The target was the Apple domain of bovine plasma kallikrein.

Target sequence: CHRSIYKGIDMRGVNFNASKVRSAKECQERCTNNIHCQFFTYATKTFFSAEYRNTCLLKRSPQGTPTRIKVLSDVESGFSLKAC

Starting nanobody (VHH), numbered sequentially along the chain: QVQLVESGGGLVQAGGSLRLSCAASGFISGSSYMAWYRQAPGKQRELVAAIGFGSPENYADFVKGRFTISRGNAKNTVYLQMNSLSVEDTAVYYCATGDFIDFEDEADYWGQGTQVTVSS

Predicted complex (target, then binder):
Amino acid sequence: CHRSIYKGIDMRGVNFNASKVRSAKECQERCTNNIHCQFFTYATKTFFSAEYRNTCLLKRSPQGTPTRIKVLSDVESGFSLKAC
Amino acid sequence: QVQLVESGGGLVQAGGSLRLSCAASGFISGSSYMAWYRQAPGKQRELVAAIGFGSPENYADFVKGRFTISRGNAKNTVYLQMNSLSVEDTAVYYCATGDFIDFEDEADYWGQGTQVTVSS
Repeated sequence: CHRSIYKGIDMRGVNFNASKVRSAKECQERCTNNIHCQFFTYATKTFFSAEYRNTCLLKRSPQGTPTRIKVLSDVESGFSLKAC
Repeated sequence: QVQLVESGGGLVQAGGSLRLSCAASGFISGSSYMAWYRQAPGKQRELVAAIGFGSPENYADFVKGRFTISRGNAKNTVYLQMNSLSVEDTAVYYCATGDFIDFEDEADYWGQGTQVTVSS
């Protein structure tokens, strides 16, 4: 069970849902409540692309884990809490 | 596994138009970020256009309103309508998908590409 939310880290995978939220914690809650979501990335209000600020991206992959991890400013990533 | 198949490339005269199609299959939903990139001989691959779910389309500066990206009804198909083509648009065009946030980086999944050749 991975409860931490990692700043400056983009967890890459298949992006299947996006929505506007106010925090990475809210994004984690949405991932946890979505049957298909395994991990997420949240773009903060300072993200360089204005149209994706405050955006919660729900993700999955065939292996159930990120396909790669990348450093990216103004994002926060974490895992679904379903296994907790 | 993700598969992306481009079609619609070919030879066209300058000033002409082409419509590229990309069909995605596998672990992709209609909410996935999808993009078109191009690579001319001897040049680096560059973003042309991208489309996400519920988000505005994004275009490279060189597009200058000539190209339009759109999703098909099935949402796992994207199109690139290319108008007012010039010789500088000659390249292999690739369909790609991945994390929308990482738009300025390499996409996670790539198609095999479709050749677009613009003659003067």

Every structure and binding outcome here came from computation, not measurement.

## Candidate 1: F100I

F100I altered CDR3 of the starting design, which could not be placed reliably on the target, so the contacts of Phe100 were unknown. The prediction marked the mutation as affinity-enhancing, and it became the baseline. Ile100 packed against target Tyr52 and hydrogen-bonded to it through the backbone. A smaller, branched side chain may have fitted better beside that ring.

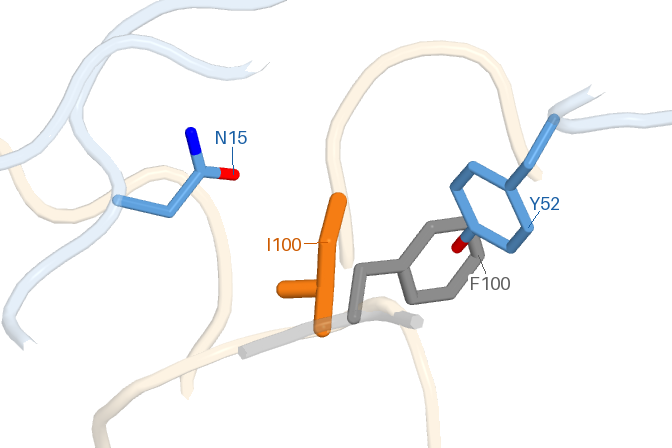
F100I near target Asn15 and Tyr52, with the old side chain gray, the new one orange and target residues blue. Only one of the repeated predictions is pictured each time, with dashes for its possible hydrogen bonds; the discussion ignores those that don't recur across predictions.

## Candidate 2: G54F, I101P, F103R, E106D

In CDR2, Gly54 grazed target Glu51. In CDR3, Ile101 lay against target Phe47, Tyr52 and Leu57, Phe103 had no stable partner, and the Glu106 backbone hydrogen-bonded to target Arg68. The computed verdict was beneficial, and all four mutations were kept.

Phe54 covered target Ala18, Ser19, Lys20 and Thr55, while Pro101 retained target Tyr52. Arg103 rested on target Phe48, and Asp106 formed salt bridges with target Arg68 and Lys70. Added packing and charge pairing probably helped, though no mutation could be credited individually.

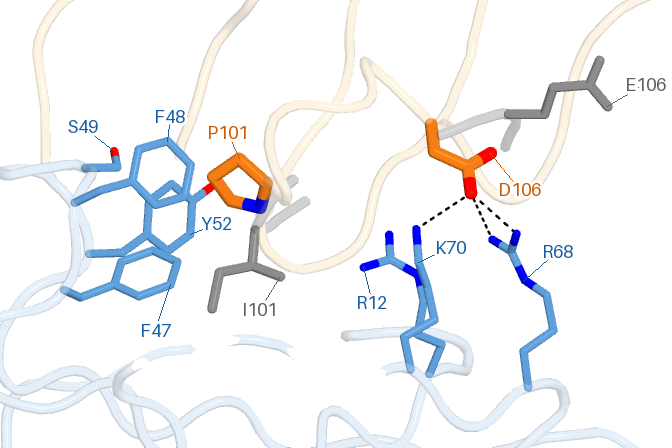
I101P and E106D with target Phe47, Phe48, Tyr52, Arg68 and Lys70.

## Candidate 3: S32N

Ser32 in CDR1 shared a backbone-to-backbone hydrogen bond with target Asn15. Predicted affinity came back flat, and the baseline stood. Asn32 bonded to both the side chain and backbone of that asparagine, but binder Phe54 lost target Ala18 and Thr55, perhaps cancelling the gain.

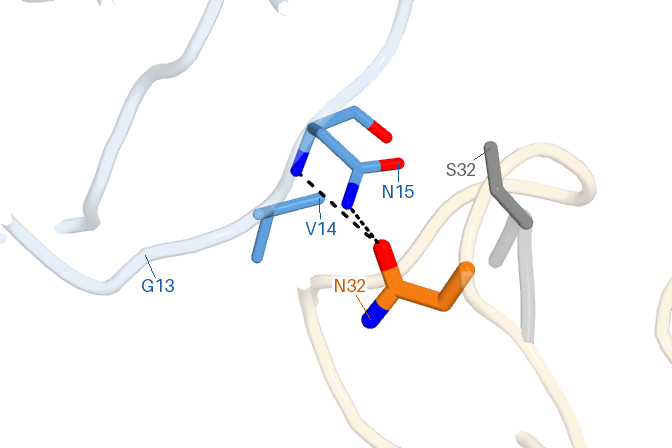
S32N beside target Gly13, Val14 and Asn15, with the old binder overlaid on the new pose.

## Candidate 4: I28A, F54L

Ile28 in CDR1 touched target Val14, and Phe54 covered target Ala18, Ser19, Lys20 and Thr55. For this variant, modelled affinity declined, so neither mutation was kept. Ala28 only brushed target Arg60, and Leu54 met target Ala18 and Tyr52. Either smaller side chain could have sacrificed useful packing.

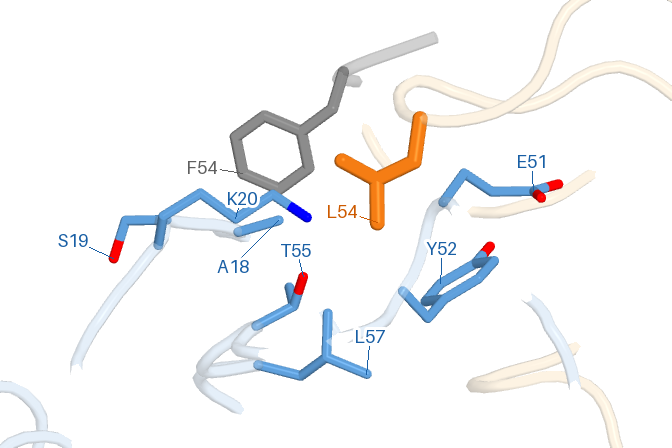
F54L with target Ala18, Ser19, Lys20, Tyr52 and Thr55.

## Candidate 5: S31L, S32N, F53I

The binder was changed at Ser31, which skimmed target Asn15 and Phe16; Ser32, which paired backbones with target Asn15; and Phe53 in CDR2, which touched target Ala18. A predicted enhancement followed, and all three mutations entered the baseline.

Leu31 packed along target Asn15, Phe16 and Asn17, with a backbone hydrogen bond to Asn15. Ile53 met target Tyr52, and its backbone bonded to target Glu51. Asn32 held no lasting contact, so the two aliphatic residues were the likelier contributors, although neither was tested alone.

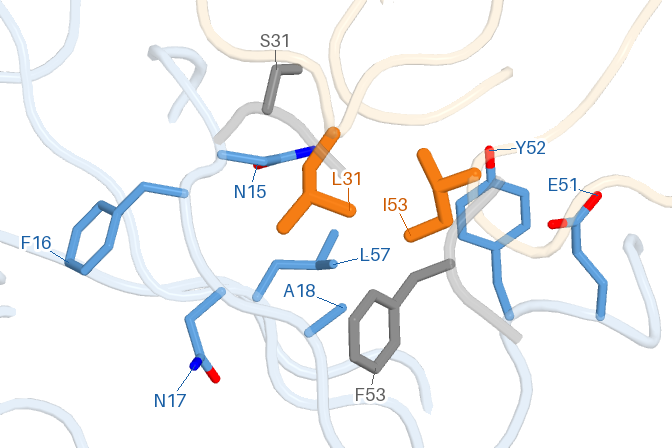
S31L and F53I with target Asn15, Phe16, Asn17, Ala18, Glu51 and Tyr52.

## Candidate 6: S29F

Ser29 in CDR1 hydrogen-bonded to the backbone of target Asn15. Set against the baseline, S29F was predicted to be a weaker binder and was dropped. Phe29 found no stable partner, and binder Phe27 lost target Val14, Arg60 and Ser61. The ring could not replace the hydroxyl's bond and probably displaced the loop.

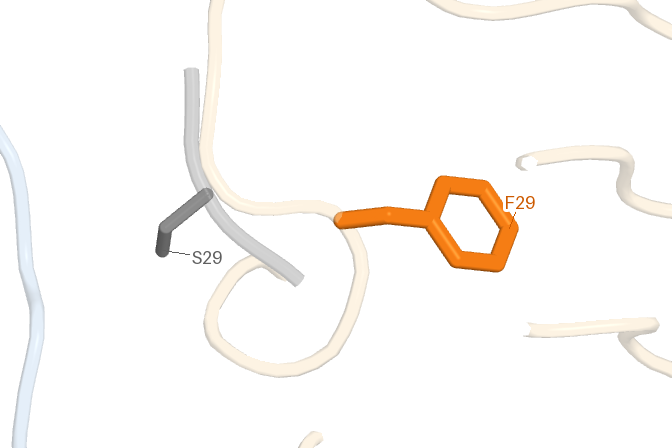
S29F with the old binder overlaid on the new pose and no target residue near enough to draw.

## Candidate 7: D102T

Asp102 in CDR3 formed a salt bridge with target Lys70. The prediction classed D102T as affinity-neutral, leaving the baseline unchanged. Thr102 packed against target Lys70 and Leu72, apparently an even trade of charge pairing for nonpolar contact.

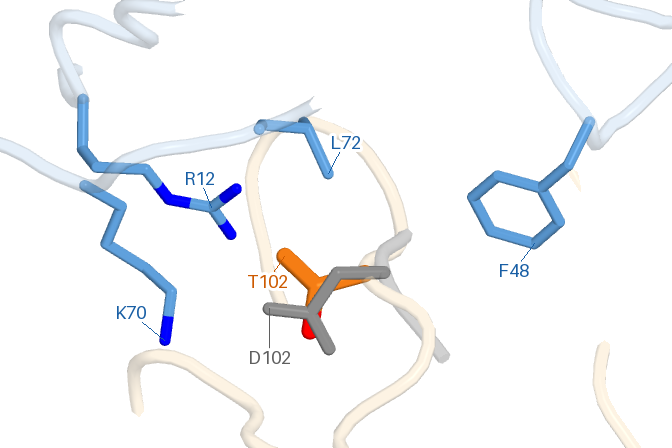
D102T with target Arg12, Phe48, Lys70 and Leu72.

## Candidate 8: P56S, D102T

Pro56 in CDR2 rested on target Glu51, and Asp102 still paired with target Lys70. The modelled verdict was beneficial, and both mutations were carried forward. Ser56 kept the packing and added a backbone hydrogen bond to target Glu51, while Thr102 touched target Leu72.

Since D102T alone had been neutral, the gain pointed to P56S or the combination. Unlike proline, serine has a backbone NH, which could suit a nearby carboxylate.

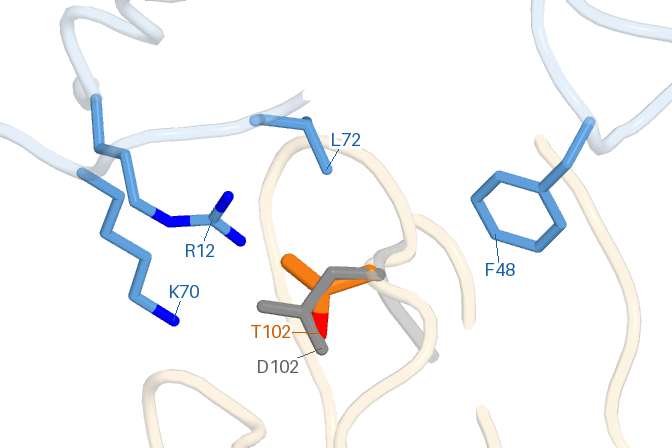
D102T in the double mutant, with target Arg12, Phe48, Lys70 and Leu72.

## Candidate 9: S29V, Y33F, F54G

Ser29 bonded to the target Asn15 backbone, Tyr33 in CDR1 grazed target Arg12 and Tyr52, and Phe54 covered target Ala18, Lys20, Glu51 and Thr55. Predicted affinity went down, and the candidate was discarded.

Val29 had no stable contact, Phe33 stayed marginal, and Gly54 kept only a backbone bond to target Glu51. Losing the serine hydroxyl, the ring at position 54, or both was the likely cost.

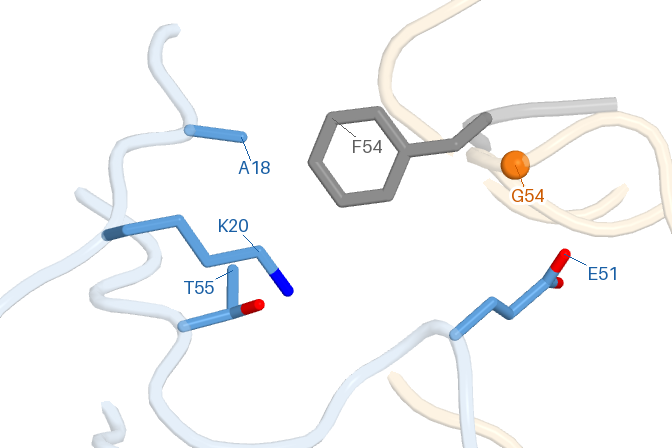
F54G with target Ala18, Lys20, Glu51 and Thr55.

## Candidate 10: F27H, Y33V, R103Y

Phe27 in CDR1 lay against target Val14, Ser61 and Pro62, Tyr33 skimmed target Arg12 and Tyr52, and Arg103 rested on target Phe48. For this variant, computed affinity declined, and the baseline stayed.

His27 lost target Ser61, Val33 only brushed target Tyr52, and Tyr103 retained target Phe48. Hydrogen bonds also rearranged along CDR3, but the contacts did not single out a cause.

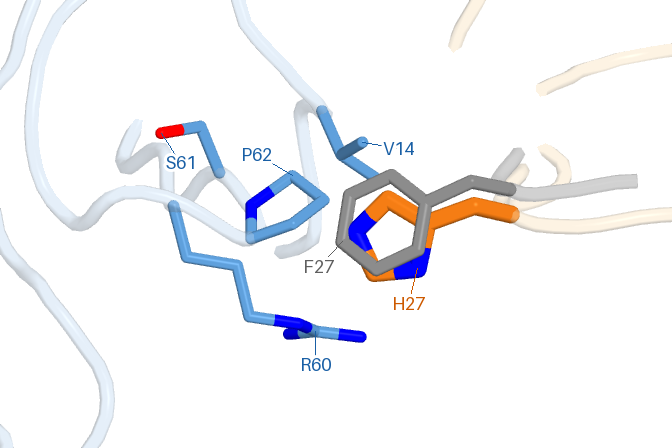
F27H with target Val14, Arg60, Ser61 and Pro62.

## Candidate 11: Y33F, F54R, S55G, G98A

The binder was changed at Tyr33 and CDR3 Gly98, both marginal contacts of target Arg12; Phe54, which covered the target patch around Lys20; and Ser55, whose backbone bonded to target Glu51. No net effect on binding was predicted, and nothing was kept.

Phe33 and Ala98 remained peripheral, and Gly55 preserved the backbone bond. Arg54 hydrogen-bonded to target Glu51 and Thr55, which may have offset both the lost ring packing and its positive charge near target Lys20.

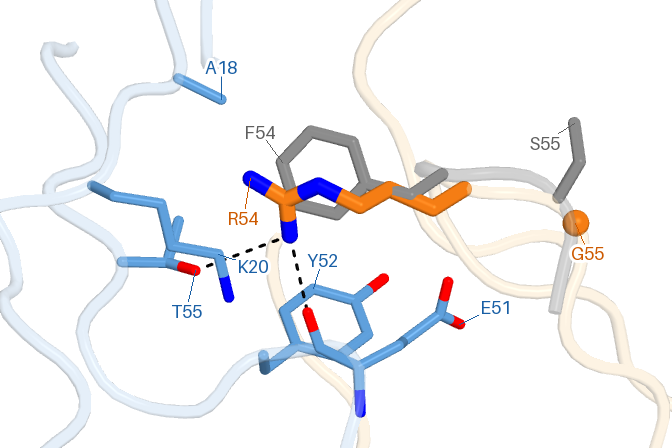
F54R and S55G with target Ala18, Lys20, Glu51, Tyr52 and Thr55.

## Candidate 12: D99Y

Asp99 in CDR3 touched target Arg12, hydrogen-bonded to target Gly13 and Asn15, and paired with target Lys59, but sat near the like charge of target Asp10. Set against the baseline, D99Y was an equivalent binder in the prediction and was not adopted.

Tyr99 packed against target Arg12 and Gly13 and kept its backbone bond to Asn15. Relief of repulsion may have balanced the lost polar contacts.

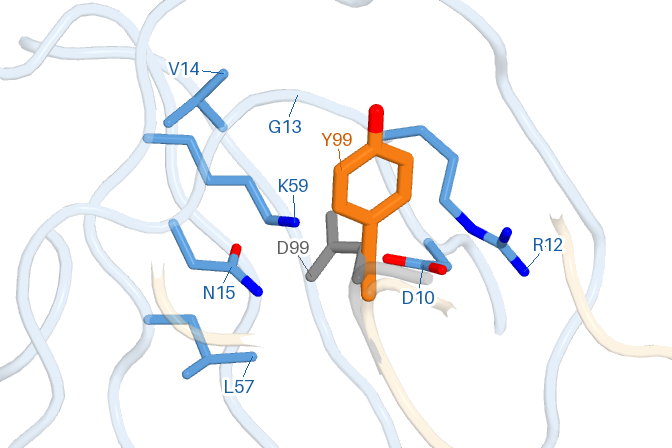
D99Y with target Asp10, Arg12, Gly13, Asn15 and Lys59.

## Candidate 13: S56G

Ser56 engaged target Glu51 through packing and a backbone hydrogen bond. The prediction labelled S56G affinity-reducing, so serine stayed. Gly56 kept the bond but not the packing, suggesting that a small side chain helped, whether through contact or by restraining the loop.

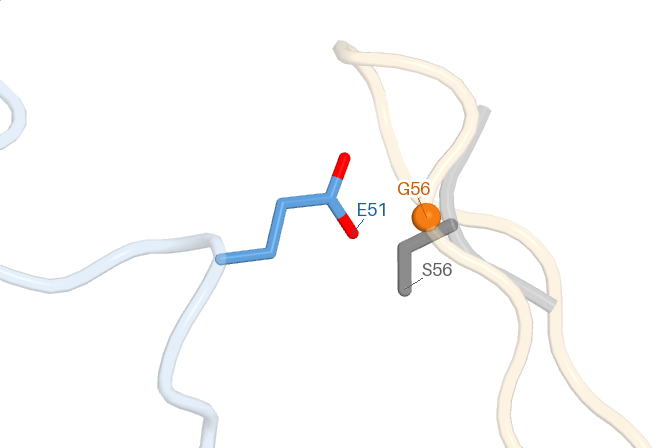
S56G beside target Glu51.

## Candidate 14: G52N

Gly52 in CDR2 made only glancing contact with target Glu51 and Tyr52. The computed effect was inconsequential, and the baseline held. Asn52 hydrogen-bonded to the glutamate and packed against the tyrosine, but binder Phe54 lost target Ala18 and Lys20, plausibly offsetting the gain.

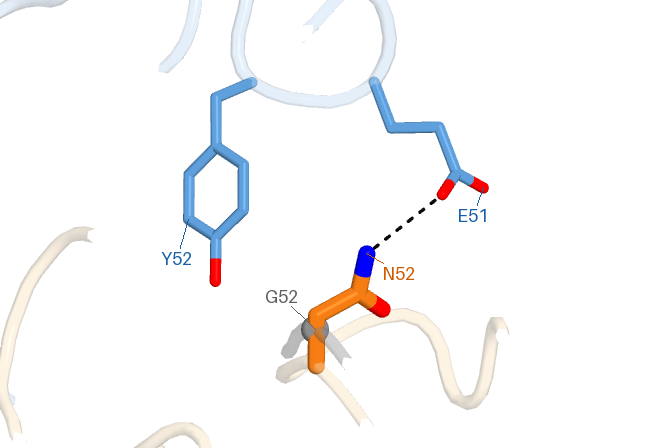
G52N with target Glu51 and Tyr52.

## Candidate 15: D99L

Asp99 still contacted target Arg12, Gly13, Asn15 and Lys59, close to target Asp10. Predicted affinity went up, and D99L was kept. Leu99 retained packing with target Arg12 and the backbone bond to target Asn15. Binder Leu31 gained backbone pairing with that asparagine and binder Ile100 reached target Leu72, although binder Phe27 lost contacts.

Tyrosine had also removed the charge without a benefit, so leucine's smaller, aliphatic shape probably mattered too.

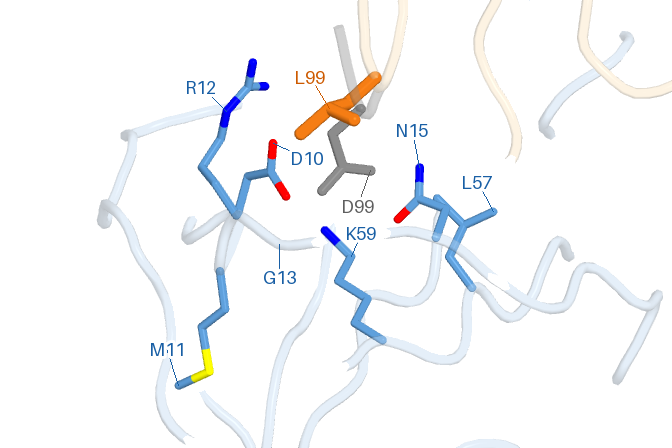
D99L with target Asp10, Arg12, Gly13, Asn15 and Lys59.

## Final design and target preferences

Candidate 15 was the best overall, with a confidently modelled interface and far better predicted binding than the start. It carried S31L, S32N, F53I, G54F, P56S, D99L, F100I, I101P, D102T, F103R and E106D.

Final sequence: QVQLVESGGGLVQAGGSLRLSCAASGFISGLNYMAWYRQAPGKQRELVAAIGIFSSENYADFVKGRFTISRGNAKNTVYLQMNSLSVEDTAVYYCATGLIPTREDDADYWGQGTQVTVSS

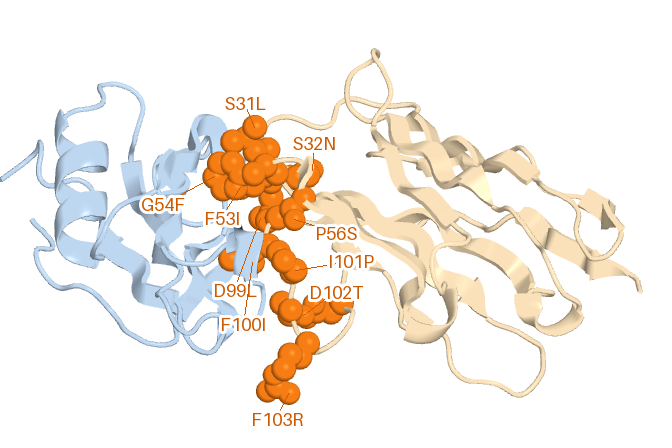
The final complex, with the target pale blue, the binder pale orange and side chains that differ from the start as orange spheres.

The predictions favored aliphatic binder residues: Leu31 along target residues 15 to 18, Leu99 against target Arg12, and Ile53, Ile100 and Pro101 around target Tyr52. The backbone of binder residues 53 to 56 held target Glu51, with a large side chain apparently preferred at 54 and serine at 56. Binder Thr102 and Arg103 packed against target Leu72 and Phe48, while the acidic Asp106 and Asp108 paired with target Lys70 and Arg12, respectively. Many of these residues arrived together, leaving their individual value uncertain.

On the binder, the predictions disfavored phenylalanine at 29 or 100 and glycine at 56, and preferred leucine to aspartate or tyrosine at 99. Less certainly, they argued against shrinking Phe54, which was tried only alongside other mutations.